The target is a bacterial four helix bundle protein.

Target sequence: MGKLESYRDLEVWKVSMQLAREVYQSTEGMPKHELYGLTSQIRRASVSIPANIAEGYGRNYRKEYIQFLGIANGSLKELETLLLLAHDLDYIDDITNLMSLCESAGRLLNRLRQSLQRSTGSN

Starting binder sequence: QDKEDEELINTIKAIFKLMKKDLKEAEEAGDKAAKEIKADFKAMKKAVKAFLKNSGFDVDEVEKALQ

A model of the two together, with the target as the first chain:
Amino acid sequence: MGKLESYRDLEVWKVSMQLAREVYQSTEGMPKHELYGLTSQIRRASVSIPANIAEGYGRNYRKEYIQFLGIANGSLKELETLLLLAHDLDYIDDITNLMSLCESAGRLLNRLRQSLQRSTGSN
Amino acid sequence: QDKEDEELINTIKAIFKLMKKDLKEAEEAGDKAAKEIKADFKAMKKAVKAFLKNSGFDVDEVEKALQ
């Protein structure tokens, strides 16, 4: 069971890394006055997702891992909101691919979180 | 190891290349955000290194990916 969860951890991490790559590429066209404003916030949110997954994965305790995955999920929701804002401001013309990657990362992240929470606690 | 591992390593290298470019531009502009970008880069590098090692990647492959 741990090996299977380890493989699933790698899958969600890989998708989150691809998402971060796409975010950096998609934000290159944003106005220079946003470079250290909205652009920076979007990019930081995107790298926070895989960073927290990796940080939690290195922890020895399930509860700590779940906590870091929660932080990653929060960063994912922040990223989605910021992408919608950037699109609404006409900074990014088409965010369809980015939002699809966010959905994929979110589904994988939720499946991983659910699998870790399925084991009964020590009551 | 196989094709999926190579693609993962290439994706990691691409992200770090983009983050390094971002940091360099902030430092040359004298922007105060450069400190935060540098901290994020170091944290991400540490996390990626640990994750790859715990996922069974060879130490040399990990170091190569972080170049």

Nothing here is measured experimentally: the structures and the effects on binding are all computational predictions.

## Trial 1: D31H

The replacement D31H changes a binder loop residue that rests against the target's Y36. The result is superior to the starting design by the score and becomes the current lead. H31 keeps the same partner, while binder T11 gains contact with target R21 and binder L52 with target W13. A histidine ring is probably a better neighbor for tyrosine than a charged carboxylate, though the distant gains may also contribute.

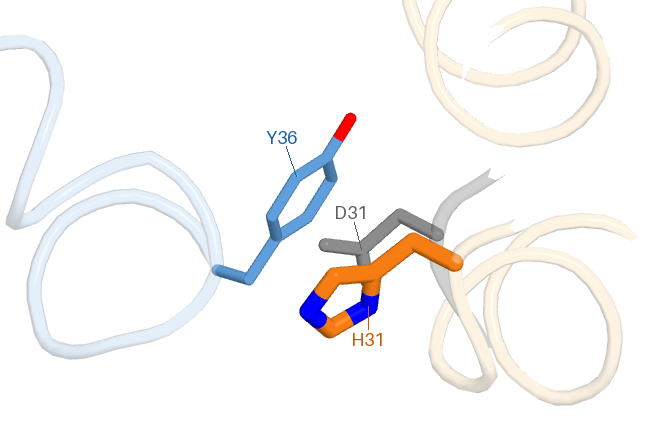
D31H beside target Y36, with the old side chain in gray, the new one in orange and the target in blue. Each close-up shows one of several predicted models, with close polar atoms joined by dashes; the text counts only contacts that most of the models share.

## Trial 2: A33L

Binder A33, in helix 2, also touches target Y36, and A33L enlarges it. By the score the variant is level with the current lead, which stays in place. Leucine meets the same tyrosine, and binder D40 loses its packing against target R44. The extra bulk finds no new steady partner, which may be why it adds nothing.

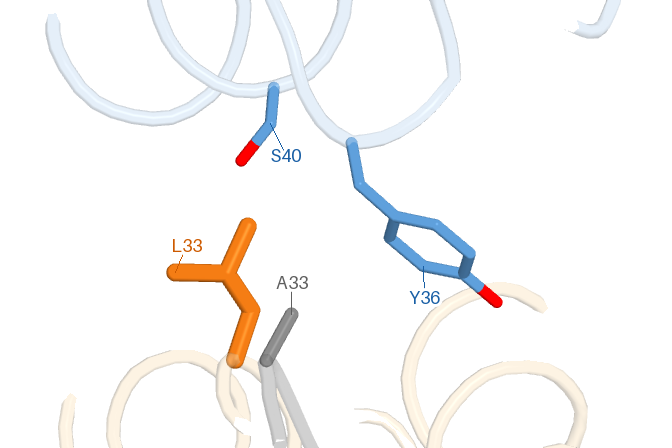
A33L with target residues Y36 and S40.

## Trial 3: L18V

L18V shortens a side chain in the binder's helix 1 that lies against target Y24. This design is inferior by the score and is dropped. Valine still reaches Y24, but binder I12, M19 and M44 lose their respective contacts with target W13, V47 and A51. Binder I15 gains target A20, and binder E36 forms a backbone hydrogen bond with target R44. These scattered changes suggest that valine, which branches close to the backbone, alters how the helices sit on the target.

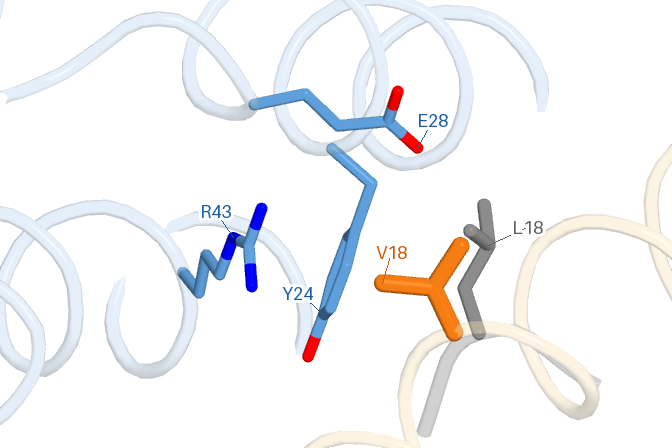
L18V with target residues Y24, E28 and R43.

## Trial 4: A43R

Binder A43, in helix 2, has no consistent contact with the target, and A43R gives it a long, positive side chain. The replacement proves superior by the score and joins D31H in the current lead. The arginine lies against target A51, hydrogen bonds to target N52 and forms a salt bridge with target E55, while binder M44 loses touch with A51. Reaching these polar partners is the likely benefit in this version of the binder.

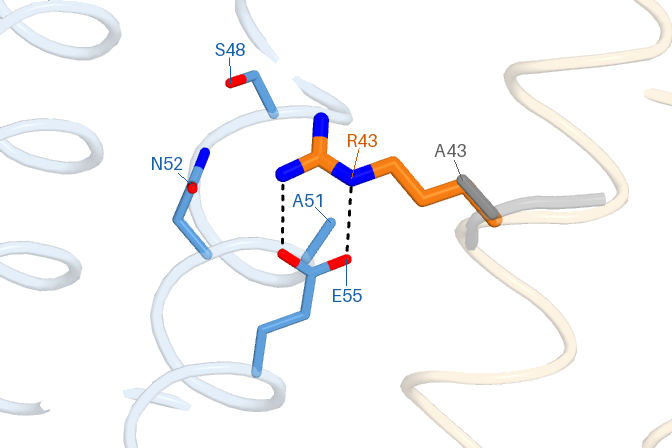
A43R with target residues S48, A51, N52 and E55.

## Trial 5: Q1D

Q1D places a negative side chain at the binder's N-terminus, where glutamine has no lasting target partner. The score is essentially unchanged, and the replacement is not kept. Aspartate finds no partner either, as expected for a position away from the interface.

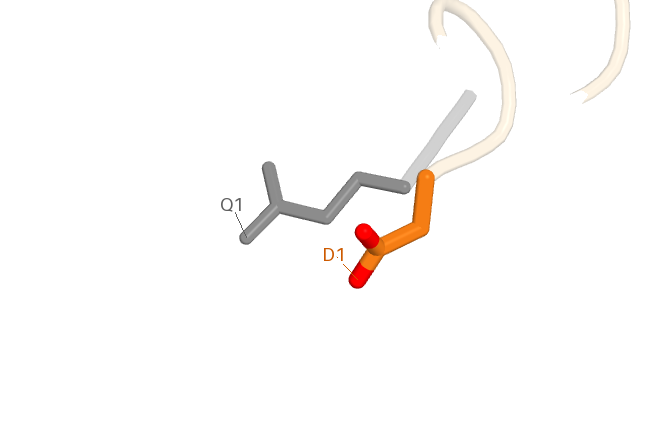
Q1D, with no target residue near enough to be drawn.

## Trial 6: I12Y+E36K

I12Y+E36K alters both of the binder's contacting helices. In helix 1, I12 touches target W13; in helix 2, E36 lies along target R44 and forms a salt bridge with it. By the score, the pair is far inferior to the current lead and is discarded. Tyrosine contacts target W13 and M17, while lysine puts a positive charge close to the positive R44. Repulsion is a plausible cause, and the large ring may also crowd its site, but the trial cannot separate the two.

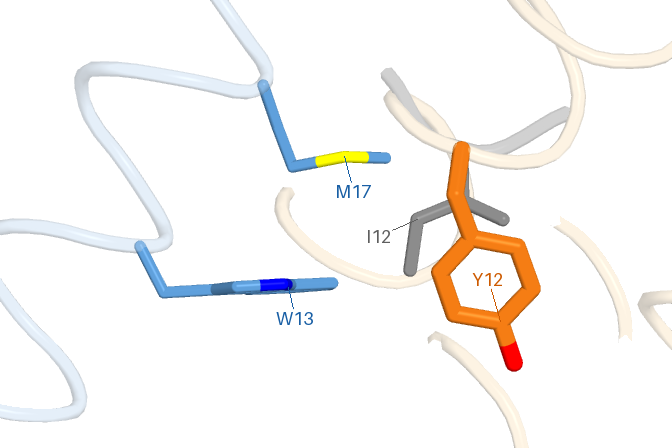
I12Y with target residues W13 and M17.

## Trial 7: L8P

Binder L8, in helix 1, sits against target W13 and K14. Its replacement, L8P, is inferior by the score, so leucine stays. Proline keeps K14 but loses W13. Elsewhere, binder R43 and A47 give way to M44 at target A51, binder N54 leaves target Y57, and binder F51 and F57 pick up target D9 and L10, respectively. Proline lacks the backbone hydrogen bond donor that a helix relies on, so distortion may compound the loss of the tryptophan contact.

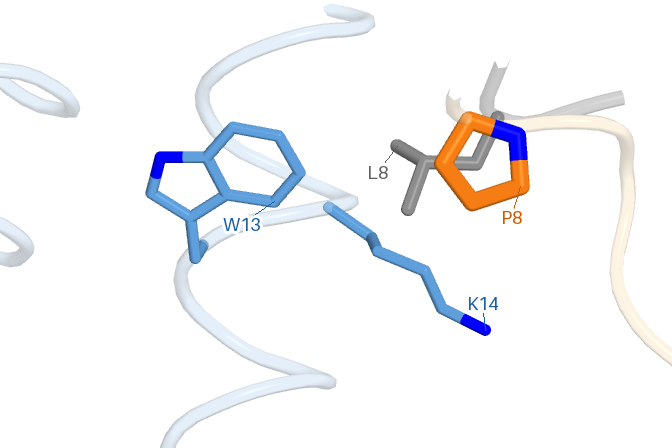
L8P with target residues W13 and K14.

## Trial 8: I15V+E36Q

I15V+E36Q trims binder I15, which touches target M17 and R21 from helix 1, and neutralizes binder E36, a salt bridge partner of target R44. The combination is superior by the score, and both replacements are carried forward. Valine retains both partners, and glutamine still lies along R44 without the bridge. Binder I12 gains target M17, and binder M44 takes over the contact with target A51 from binder R43 and A47.

The smaller valine may let the helices settle more comfortably, although neither replacement can be credited alone. The salt bridge appears dispensable here, which points to repulsion or crowding as the problem in trial 6.

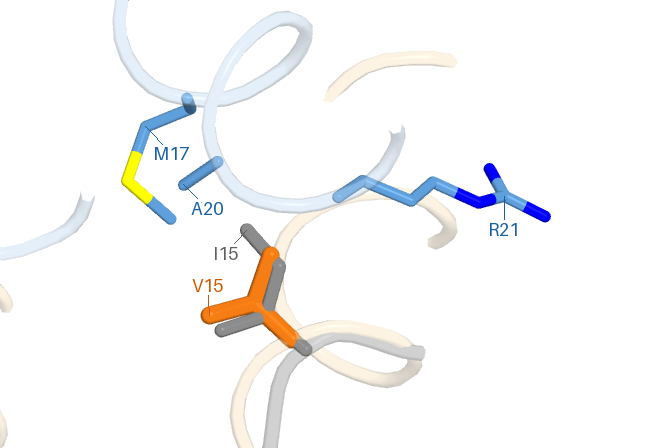
I15V with target residues M17, A20 and R21.

## Trial 9: Q1S+I12V

In Q1S+I12V, the binder's terminal Q1 has no regular target contact, whereas I12 now touches target W13 and M17. By the score this design is superior, and it becomes the current lead. Serine remains unengaged, and valine holds both of isoleucine's partners. Binder I37 gains target Y36, while binder N54 slips from target Y57. Location makes I12V the likelier contributor, and a preference for a compact side chain would agree with trial 6, but neither trial isolates position 12.

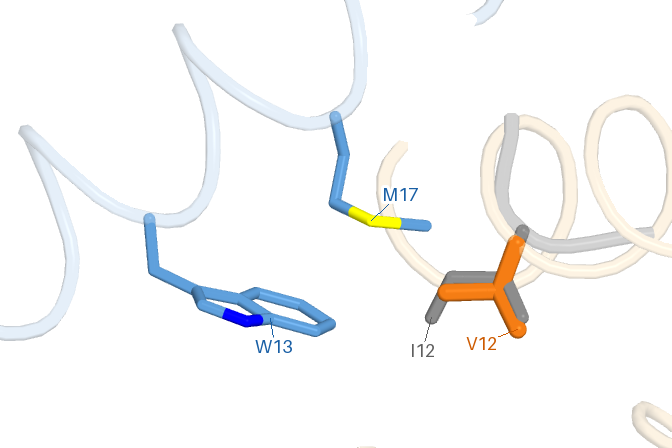
I12V with target residues W13 and M17.

## Trial 10: A33L+S55F

A33L+S55F enlarges residues at opposite ends of the binder's helix 2, where A33 touches target Y36 and S55 touches target L4. The design is comparable to the current lead by the score and is set aside. Leucine stays with Y36, and phenylalanine trades L4 for target S6, L10 and Y57. Binder N54 also regains Y57. However, binder D22, I37 and D40 lose their packing against target R43, Y36 and R44, respectively, so gains at one end may be offset at the other.

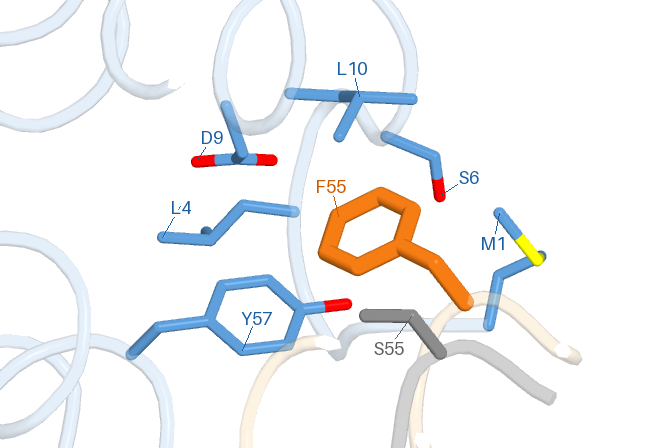
S55F with target residues including L4, S6, L10 and Y57.

## Trial 11: E25A

E25A removes a charge from the binder's helix 1, at a position that only grazes target L35 and Y36. The score shows no real difference, and glutamate is retained. Alanine just brushes Y36, and binder D22 loses its packing against target R43. The glutamate seems too peripheral to contribute much.

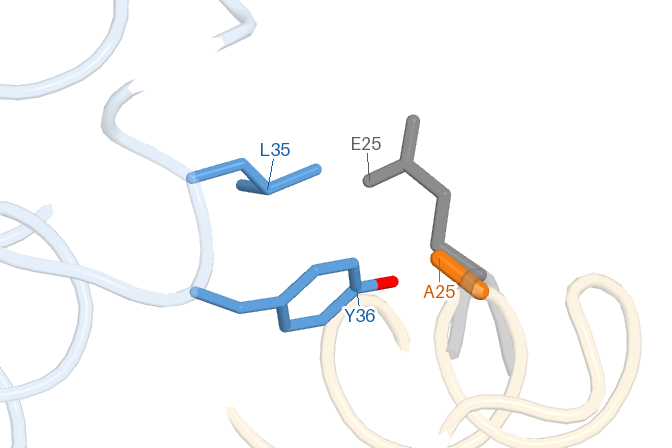
E25A with target residues L35 and Y36.

## Trial 12: T11S

Binder T11, in helix 1, fits against target M17 and R21, and T11S removes its methyl group while keeping the hydroxyl. The variant comes out inferior by the score and is not adopted. Serine makes only glancing contact with target M17, Q18 and R21. With no other contacts changing, the methyl group probably supplies useful packing against the methionine and the arginine's hydrocarbon stem.

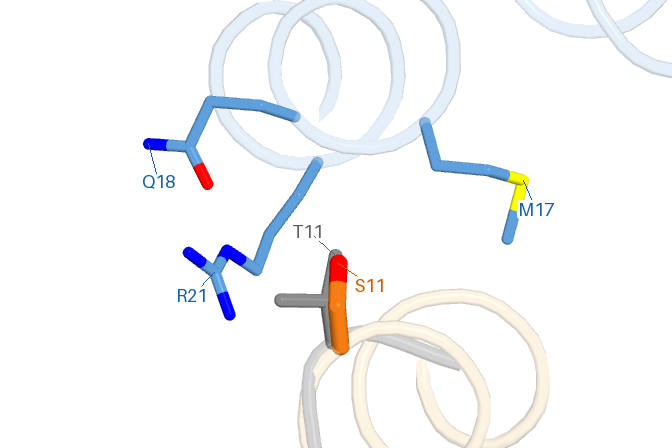
T11S with target residues M17, Q18 and R21.

## Trial 13: N54A+K64D

N54A+K64D changes binder N54, which skims target Y57 and G58 from helix 2, and reverses the charge of binder K64, which has no steady target partner in helix 3. By the score it ties with the current lead, and neither replacement is kept. Alanine settles against Y57, while aspartate stays out of the interface. Both positions appear tolerant, unless opposing effects cancel.

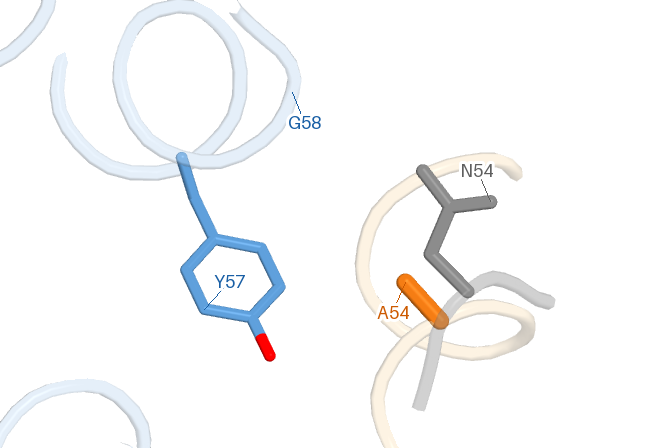
N54A with target residues Y57 and G58.

## Trial 14: A33L

A33L returns alone, now in the updated binder, where A33 still touches target Y36. Once more the design is level by the score, and alanine stays. Leucine contacts the same tyrosine and nothing else shifts, reinforcing the impression that this position accepts bulk without profiting from it.

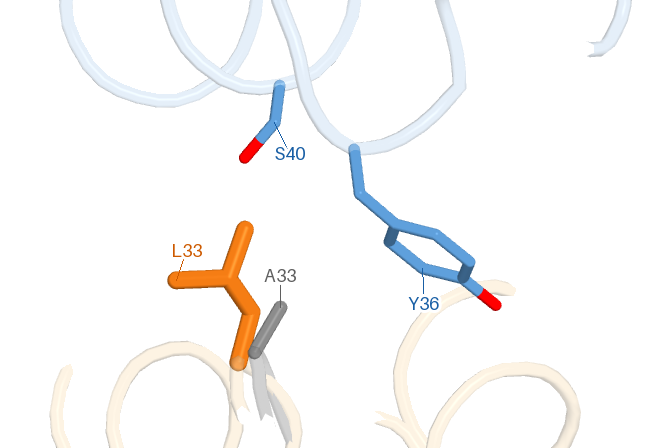
A33L beside target Y36 and S40.

## Trial 15: S55Y

S55Y puts an aromatic ring at binder position 55, where serine touches target L4. The outcome is about equal by the score, leaving the current lead unchanged. Tyrosine lies against target S6, L10 and Y57 and hydrogen bonds to the backbone of S6 and L10. Binder N54 regains target Y57, while binder D22 loses packing against target R43. The added contacts bring no predicted advantage, perhaps because the new hydrogen bonds merely replace bonds to water.

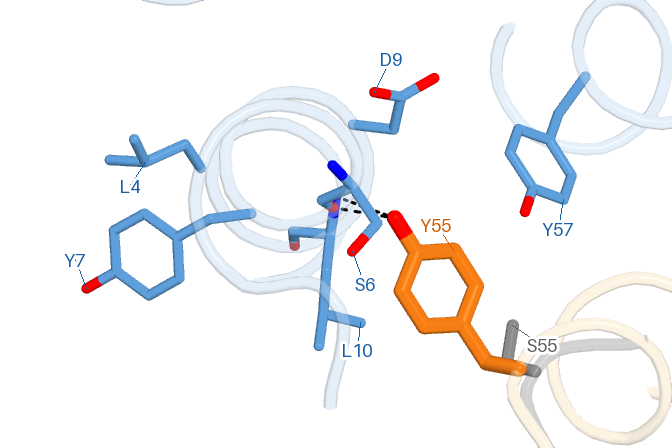
S55Y with target residues including L4, S6, L10 and Y57.

## Trial 16: R43A

R43A restores the binder's original alanine, removing the arginine that hydrogen bonds to target N52 and pairs with target E55. By the score the reversal is on a par with the current lead, which keeps its arginine. Alanine has no stable target contact, so the contacts do not explain the result. The replacements adopted since trial 4 may have made these polar interactions less important.

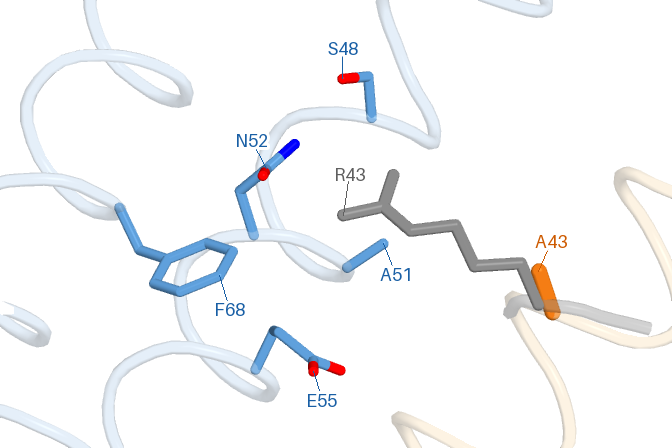
Binder R43A with target residues S48, A51, N52, E55 and F68.

## Trial 17: L18G+I37L+N54A+S55F

L18G+I37L+N54A+S55F spans the interface. In the binder's helix 1, L18 rests against target Y24. In helix 2, I37 touches target Y36, N54 grazes target Y57 and G58, and S55 meets target L4. Together the replacements are superior by the score, and all enter the current lead.

Binder F55 lies against target S6, L10 and Y57. Binder G18 hardly reaches target Y24, L37 has no steady partner, and A54 only brushes target M1 and Y57. Binder T11 gains a hydrogen bond to target R21, while binder D22 and D40 lose packing against target R43 and R44. The aromatic contacts and a repositioned helix 1 may act together, but no single replacement can take the credit: S55F and N54A each appear earlier in pairs that make no difference, and glycine usually destabilizes a helix.

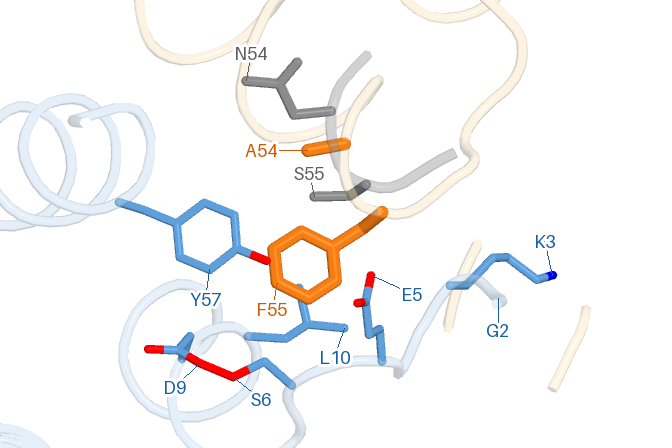
S55F and N54A with target residues including S6, D9, L10 and Y57.

## The resulting design

The design from trial 17 is the best overall. It is far superior to the start by the score, and its interface is predicted with confidence. It carries Q1S+I12V+I15V+L18G+D31H+E36Q+I37L+A43R+N54A+S55F.

Final binder sequence: SDKEDEELINTVKAVFKGMKKDLKEAEEAGHKAAKQLKADFKRMKKAVKAFLKAFGFDVDEVEKALQ

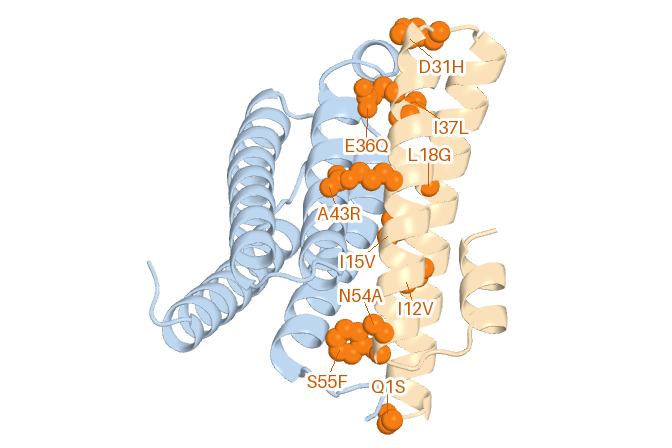
The whole final complex, with the target in pale blue, the binder in pale orange and the side chains that differ from the start as orange spheres.

## What this target wants from a binder

The predictions favor a largely hydrophobic face built from two helices. On helix 1, binder L8, T11, V12, A14 and V15 cover the target's stretch from W13 to R21. Leucine suits position 8, threonine is preferred to serine at 11, and compact valines at 12 and 15 each belong to a favorable pair of replacements. Binder M19, M44, V48, F51 and L52 extend the nonpolar face over target L10, W13, M17, Y24, V47, P50, A51, A54 and Y57. These binder positions are never varied, so their importance is inferred from contacts alone.

Around this core, the predictions favor histidine over aspartate at binder position 31, beside target Y36, and accept a neutral glutamine at 36, near target R44. Binder D22 pairs with target R43, and binder R43 with target E55, although the latter bridge seems to help only in some backgrounds. An aromatic residue at binder position 55 fits against target S6, L10 and Y57, but accompanies a gain in predicted binding only in combination. Extra bulk at binder position 33 and the replacements tried at 25 and 64 offer little.

The predictions argue against proline at binder position 8, serine at 11 and valine at 18, even though glycine at 18 is accepted alongside other replacements. They argue most strongly against combining a bulky ring at binder position 12 with a positive charge facing target R44.